Shaping a minibinder against DsrE

This site on the sulfur reduction protein DsrE poses a problem of mixed chemistry. Its helices, strands and loops present hydrophobic side chains alongside polar and charged ones, and a binder has to cover the greasy surface without leaving polar groups stripped of water and short of partners.

The target sequence is: MPPGATRPPRRASRKTRTDGREADAMEKVTIVLHDPPYGTERVFNALRLAEALVSAGAAVRIFLYADSVVAAKKGHAPPRGFYNTAEMLAKLIGKGVEVRTCLTCTRARGLAQEDFIDGAVVGKTMDLARWVVEDGKVLVF

The starting design, a 63-residue minibinder that meets the target with two helices, is: SSKAMKAMMIQEFDEFVEEFTRANEEAKRNPGYKSKPFSDKEHQALIQKARNVMEESLYEHFG

Co-folded model of the target and the binder:
């Protein structure tokens, strides 16, 4: 390799952080959702991807914007045979996935922290921005 | 109103930019700071990355 050659930078986790046990090859993925839980397949497909990423050893975080905040609401009763986004999110939370809902979007829909499943935490745009600037991948649905 | 919600989200993002910039300046000044500093180019690119995510959300939801 010639002297002075540089590799293109990668937007992936690197093992150079002194505080980062996450730098020990764990991939960090932030998923941002917008669609309603049942009007399209985007939330469902994103949650299935999140499950696969967790199974592959990634550290996954999910931020819910707009109508997708409803995906984390208590009391979902979809028709038999349909997926349940709240149950999918609860399973992910049980596996250590951080889930946050947009405060502004939550209030606009007449919802509050107590309306969400355990472990889904109301957050702000600042919380998402912090996740985005960490060394990880961001997938927007 | 949609205008008020956009303004709140923009204000939250501006606060993040201020905090992120302040933390990066502290990292440059303090070798023991909790994280390494980003170069100016990296710092700007990361802010733009976060801004793109925020703007995509505002466009899809509010306009």
């Amino acid at each position: 390799m010639p002297p002075g050659a540089t590799r293109p930078p990668r937007r992936a986790s690197r093992k150079t952080r002194t505080d980062g046990r996450e730098a020990d090859a764990m991939e960090k993925v932030t998923i941002v959702l917008h669609d309603p839980p049942y009007g399209t397949e985007r939330v469902f497909n994103a949650l299935r991807l999140a499950e696969a990423l967790v199974s592959a050893g990634a550290a996954v975080r999910i931020f819910l914007y707009a109508d997708s905040v409803v995906a984390a609401k208590k009391g979902h009763a979809p028709p038999r045979g349909f997926y349940n986004t709240a149950e999918m999110l609860a399973k992910l939370i049980g596996k250590g996935v951080e889930v946050r809902t947009c405060l502004t979007c939550t209030r606009a829909r007449g919802l509050a922290q107590e309306d969400f499943i355990d472990g889904a935490v109301v957050g702000k745009t600042m919380d998402l921005a912090r996740w985005v600037v960490e060394d990880g991948k961001v997938l927007v649905f | 109103s949609s205008k008020a919600m956009k303004a709140m989200m923009i204000q939250e993002f501006d606060e993040f930019v201020e905090e992120f910039t302040r933390a990066n300046e502290e990292a440059k000044r303090n070798p023991g700071y909790k994280s390494k500093p980003f170069s100016d180019k990296e710092h700007q690119a990361l802010i733009q990355k976060a801004r793109n995510v925020m703007e995509e959300s505002l466009y899809e939801h509010f306009g």

All the structures and binding effects described here come from computation rather than measurement. Each step makes one substitution in the best design so far and is judged against that design.

The first step is S57N, in the binder's second helix, and predicted affinity goes down. Ser57 hydrogen bonds to the target's His34, a loop residue, and fits against both that ring and Tyr65. With asparagine there is no dependable model of the complex, so the new contacts are unknown. Plausibly the longer amide cannot make the same bond in the space a hydroxyl occupies.

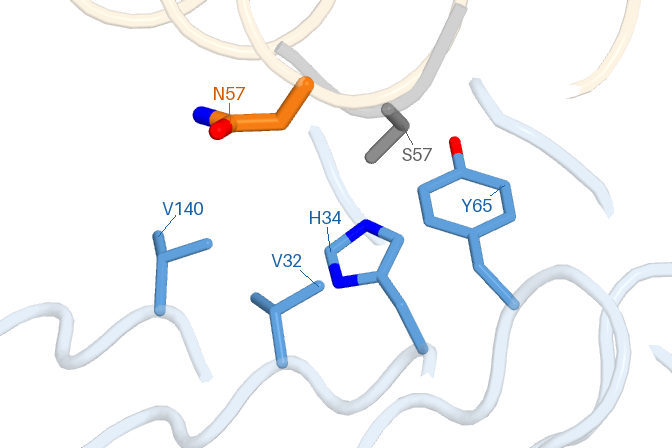
S57N laid onto the earlier design's pose, with the old side chain in gray, the new one in orange, and target residues Val32, His34, Tyr65 and Val140 in blue. Throughout, dashed lines are the polar contacts of just the one model drawn; the description keeps to bonds found in a majority of the models.

When you put K49W into the binder, predicted affinity for the target falls. Lys49, also on the second helix, lies along the target's Val132 and Val138 and donates hydrogen bonds to the backbone of Val132 and Gly136. The tryptophan variant cannot be placed with confidence. A rigid indole is probably a poor stand-in for a flexible chain that delivers an amine to backbone carbonyls.

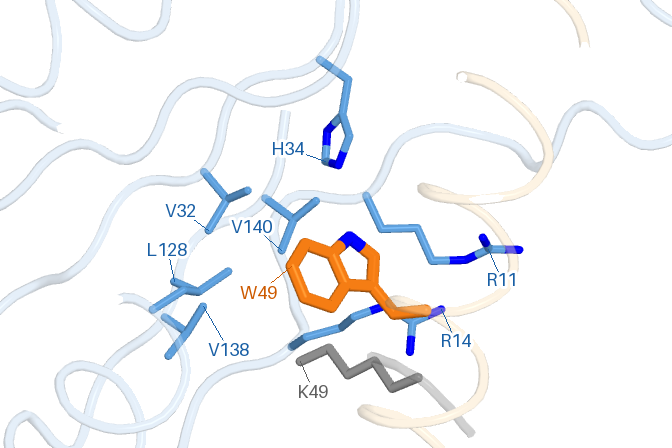
K49W, with target residues including Val32, His34, Leu128, Val138 and Val140.

The E19I mutant should bind less avidly than the best design so far. Glu19, on the first helix, rests against the target's Met126 and forms a salt bridge with Arg130. Isoleucine might suit the methionine but cannot pair with the arginine. That loss is the likely cost, although the variant gives no reliable bound structure to inspect.

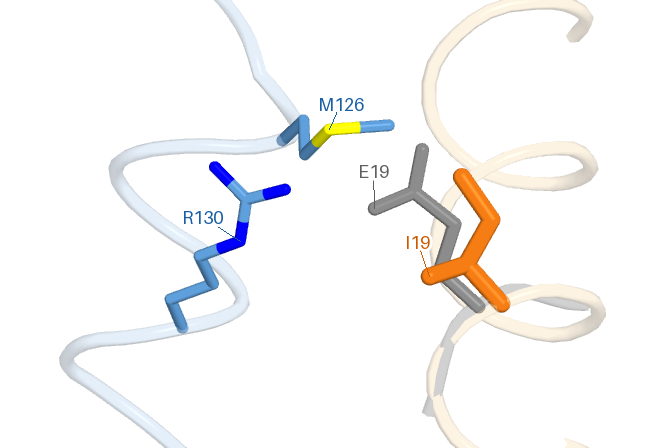
E19I laid onto the earlier design's pose, beside the target's Met126 and Arg130.

In the F16A variant, the binder's modelled hold on the target is weaker. Phe16 reaches from the first helix to cover Met126, Ala129, Arg130 and Val133, along one face of a target helix. Where the alanine variant sits is uncertain, but a methyl group would presumably leave most of that face bare.

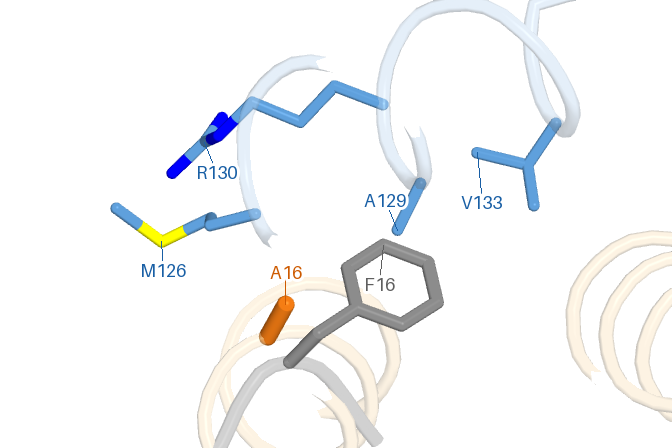
F16A, with the target's Met126, Ala129, Arg130 and Val133.

The binder is next changed by A23E, and what follows is a large enhancement of predicted binding. Ala23, on the first helix, has no lasting contact with the target, whereas Glu23 forms a salt bridge with its Arg130. Elsewhere, the binder's Phe62 picks up the target's Ala66, and the binder's Met5 lets go of Ala108. The new charge pair is the most natural explanation for the gain, and Glu23 is carried forward.

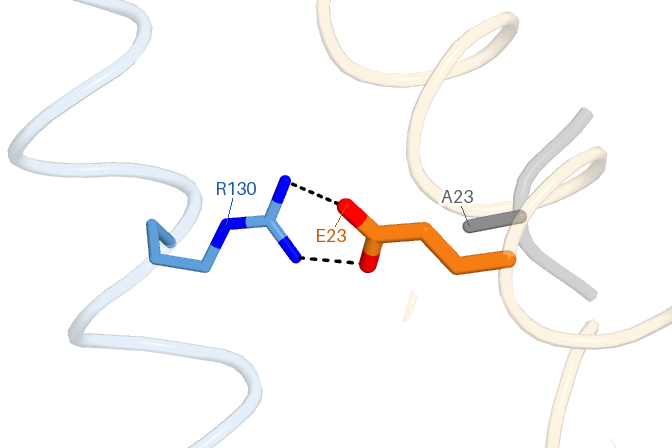
A23E, with the target's Arg130.

Versus this Glu23 design, F20E is predicted to bind far worse. Phe20, a helical turn beyond Phe16, leans on the target's Val133. The glutamate variant finds no convincing placement. Although the target's Arg130 is nearby, this position appears to need hydrophobic cover for the valine, which a carboxylate cannot supply.

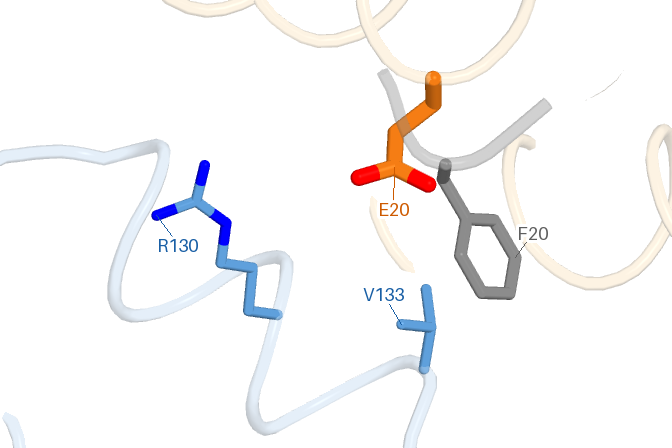
F20E, with the target's Arg130 and Val133.

With F16I, computed affinity drops sharply. Isoleucine keeps the position hydrophobic, yet the ring's contacts with the target's Met126, Ala129, Arg130 and Val133 give way to an ill-defined complex. Taken with the alanine result, this suggests that the position needs the breadth and reach of the ring, beyond simple greasiness.

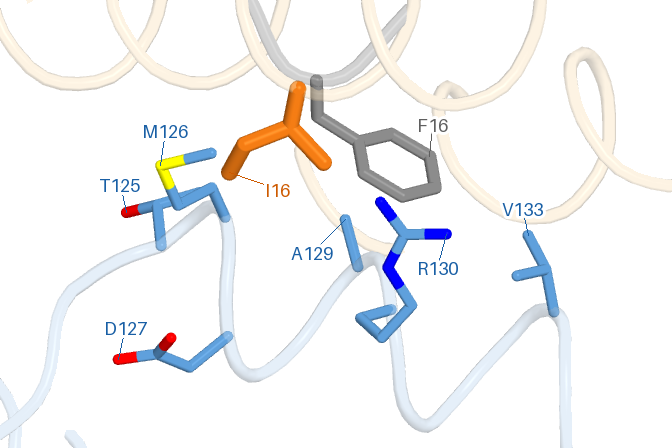
F16I laid onto the earlier design's pose, with target residues including Met126, Ala129, Arg130 and Val133.

Put F20V into the binder and predicted affinity falls steeply. Valine carries no charge, but like glutamate it yields no trustworthy arrangement, so charge alone cannot account for both results. Both substitutions remove the large ring that reaches the target's Val133, and that seems to be what matters.

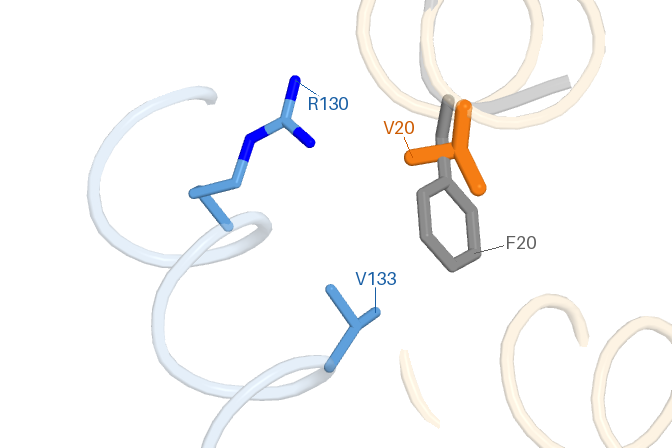
F20V laid onto the earlier design's pose, beside the target's Arg130 and Val133.

The L46T mutant is expected to bind far less avidly than the best design so far. Leu46 approaches the same target residue, Val133, from the second helix. Threonine is shorter, partly polar and less comfortable in a helix. Any of these could contribute, and with the variant's position unresolved they cannot be separated.

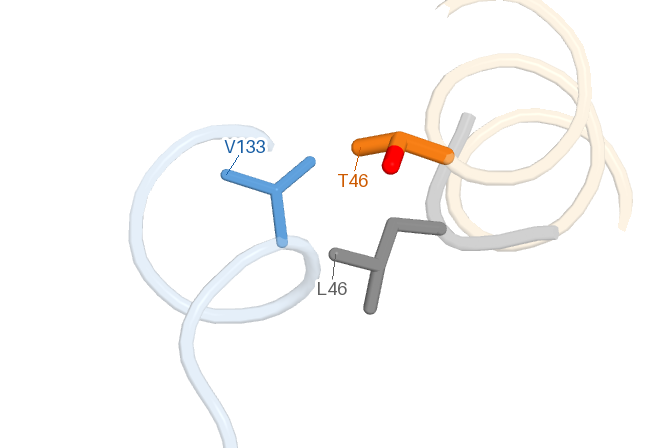
L46T, with the target's Val133.

In the H61M variant, the binder's predicted hold is stronger. In the design carrying Glu23, His61, near the end of the second helix, touches only the target's His34. Met61 spreads across His34, Tyr65 and Ala66, probably because a flexible, nonpolar chain can follow this uneven surface better than an imidazole. The binder's Glu60 also comes against His34, while its Phe62 loses contact with the target's Ala66 and Cys105. Met61 is kept.

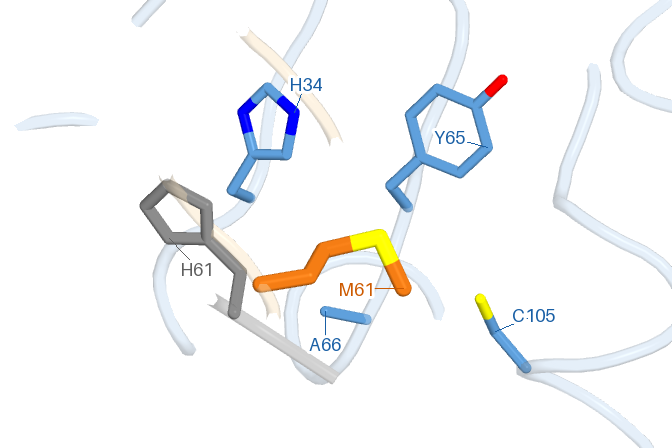
H61M, with the target's His34, Tyr65, Ala66 and Cys105.

Changing the binder by A50H brings a large impairment of computed binding. Ala50, on the second helix, sits against the target's Ala129 and Val132. Histidine meets the same residues, but the binder shifts. On its first helix, Glu12 loses its contact with the target's Lys124 and its hydrogen bond to the Thr125 backbone, and the binder's Phe13 comes away from Ala129. The bulkier side chain seems to act as a wedge where the two proteins approach closely.

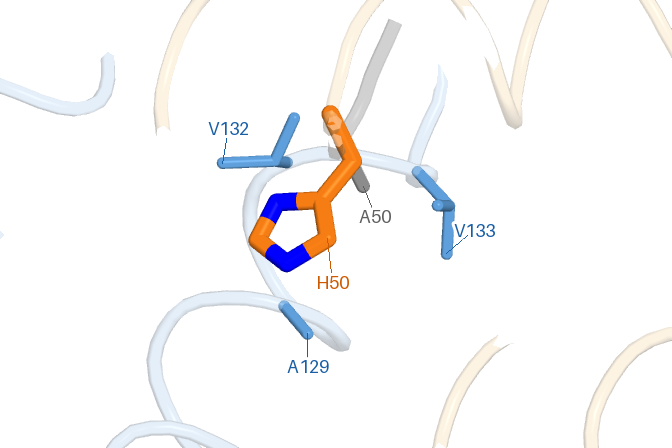
A50H, with the target's Ala129, Val132 and Val133.

Compared with the best design so far, E60K is predicted to bind better. Glu60, on the second helix, contacts just the target's His34. Lys60 keeps that contact and extends to Val140 and Phe141 at the target's C-terminus, while the binder's Met5 regains Ala108. Lysine's longer hydrocarbon stem likely suits these nonpolar neighbours. The reversed charge may help too, though no salt bridge appears. Lys60 joins Glu23 and Met61.

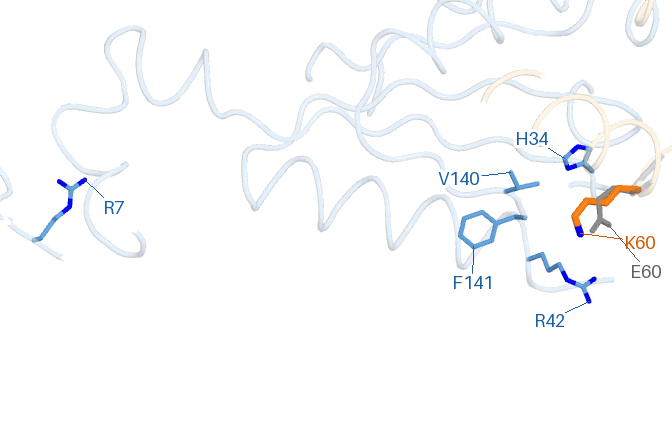
E60K, with the target's Arg7, His34, Arg42, Val140 and Phe141.

For K49V, predicted affinity is down by a wide margin. At this stage Lys49 lies against the target's Val132 and hydrogen bonds to the backbone of Val132 and Asp135. Valine only grazes Val132 and has no side-chain donor, and the contact between the binder's Met5 and the target's Ala108 also goes. Since a large and a small hydrophobe both fare worse here, the amine's reach to the backbone looks important.

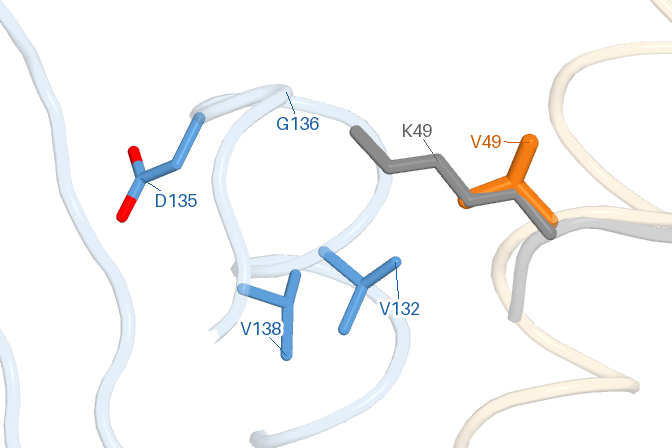
K49V, with the target's Val132, Asp135, Gly136 and Val138.

When you put E56V into the binder, computed affinity holds about level. Glutamate and valine both rest on Val140, in a target strand, which suggests that this second-helix position offers modest packing and has little need of charge. The binder's Met5 loses the target's Ala108 here as well, apparently at little cost. With no clear gain, Glu56 stays.

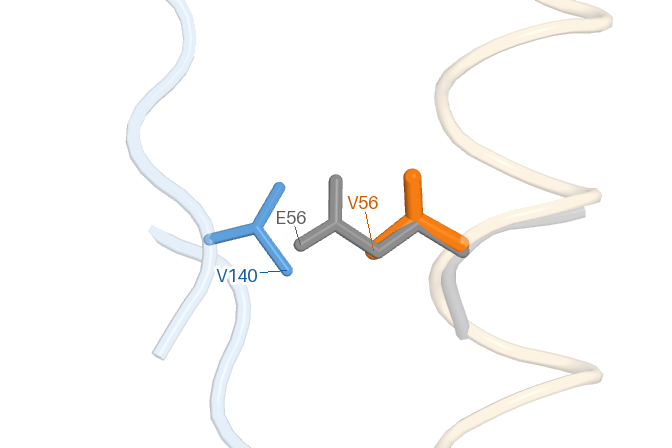
E56V, with the target's Val140.

The M54L mutant should bind more avidly than the best design so far. Met54, on the second helix, merely brushes the target's Thr125, whereas Leu54 settles against it, with no other change in contacts. The compact, branched leucine probably fits this space more snugly, and it is carried forward.

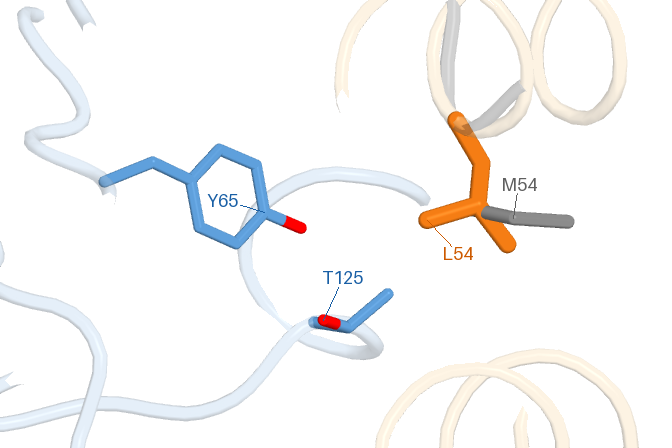
M54L, with the target's Tyr65 and Thr125.

In the E12Q variant, the modelled hold on the target is much weaker. Glu12 lies against the target's Lys124 and Thr125 and hydrogen bonds to both the backbone and the side chain of Thr125. With glutamine, the binder adopts a different pose in which residue 12 touches the target's His34 instead. The two side chains are nearly the same size, so the carboxylate itself seems to fix the binder's position. Thr125 begins a target helix, a setting where exposed backbone amides generally favor a negatively charged acceptor.

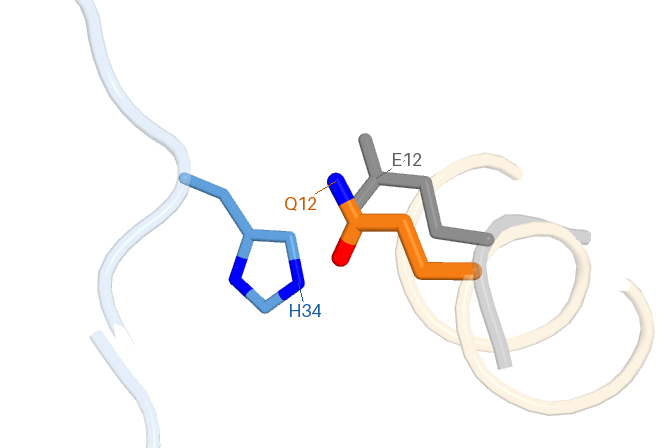
E12Q, with the old binder laid onto the new pose and the target's His34 drawn.

The binder is changed by M61L, and the predicted result is impaired binding. Leucine touches the target's His34, Tyr65 and Ala66 just as methionine does, so the contacts do not explain the difference. Methionine's unbranched chain may simply adapt better to the surface, and Met61 remains.

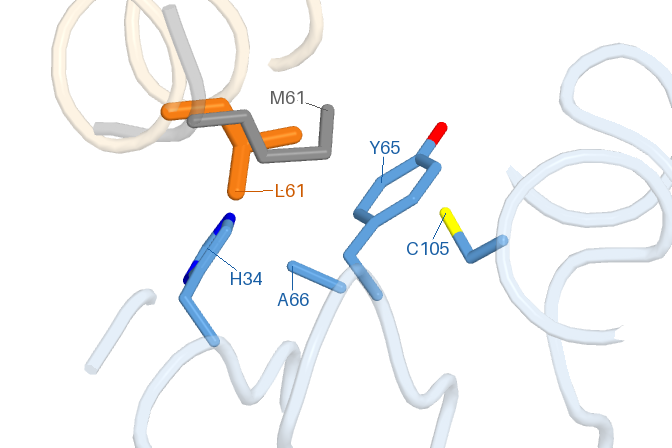
M61L, with the target's His34, Tyr65, Ala66 and Cys105.

The best design overall combines A23E, M54L, E60K and H61M. It is predicted to bind far better than the starting design, and its interface is modelled with confidence.

Its sequence is: SSKAMKAMMIQEFDEFVEEFTRENEEAKRNPGYKSKPFSDKEHQALIQKARNVLEESLYKMFG

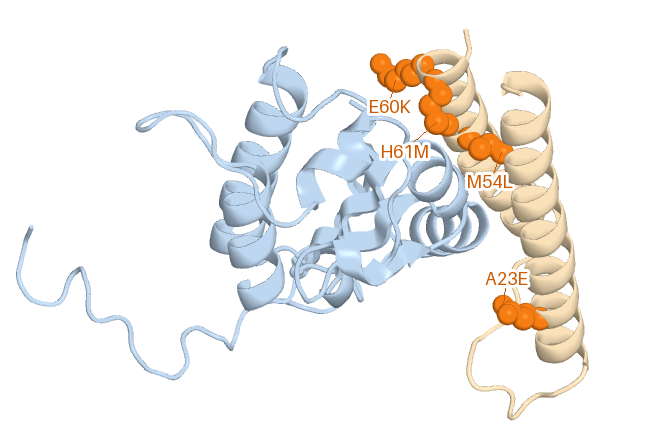
The whole final complex, with the target in pale blue, the binder in pale orange and the side chains that differ from the start as orange spheres.

What the predictions favor against DsrE is close hydrophobic cover of the target helix running from Thr125 to Val133. On the binder, that means aromatic rings at 16 and 20, leucines at 46 and 54, and a small residue such as alanine at 50. Polar anchors surround this core: a carboxylate at 12 for the target's Thr125, another at 23 for Arg130, and a lysine at 49 for the backbone around the helix's far end. The binder's Glu19 is preferred to isoleucine in the starting design, although it is not among the final contacts.

On the neighbouring target surface around His34, Tyr65 and Val140, the predictions favor a small hydrogen-bonding serine at binder position 57, with long, flexible side chains nearby, lysine at 60 and methionine at 61. Position 56 accepts either glutamate or valine. The changes they argue against are shrinking the hydrophobic side chains around the target's Val133, adding bulk at binder positions 50 or 57, replacing Lys49 with a hydrophobe, and neutralizing Glu12, even with an amide of the same shape.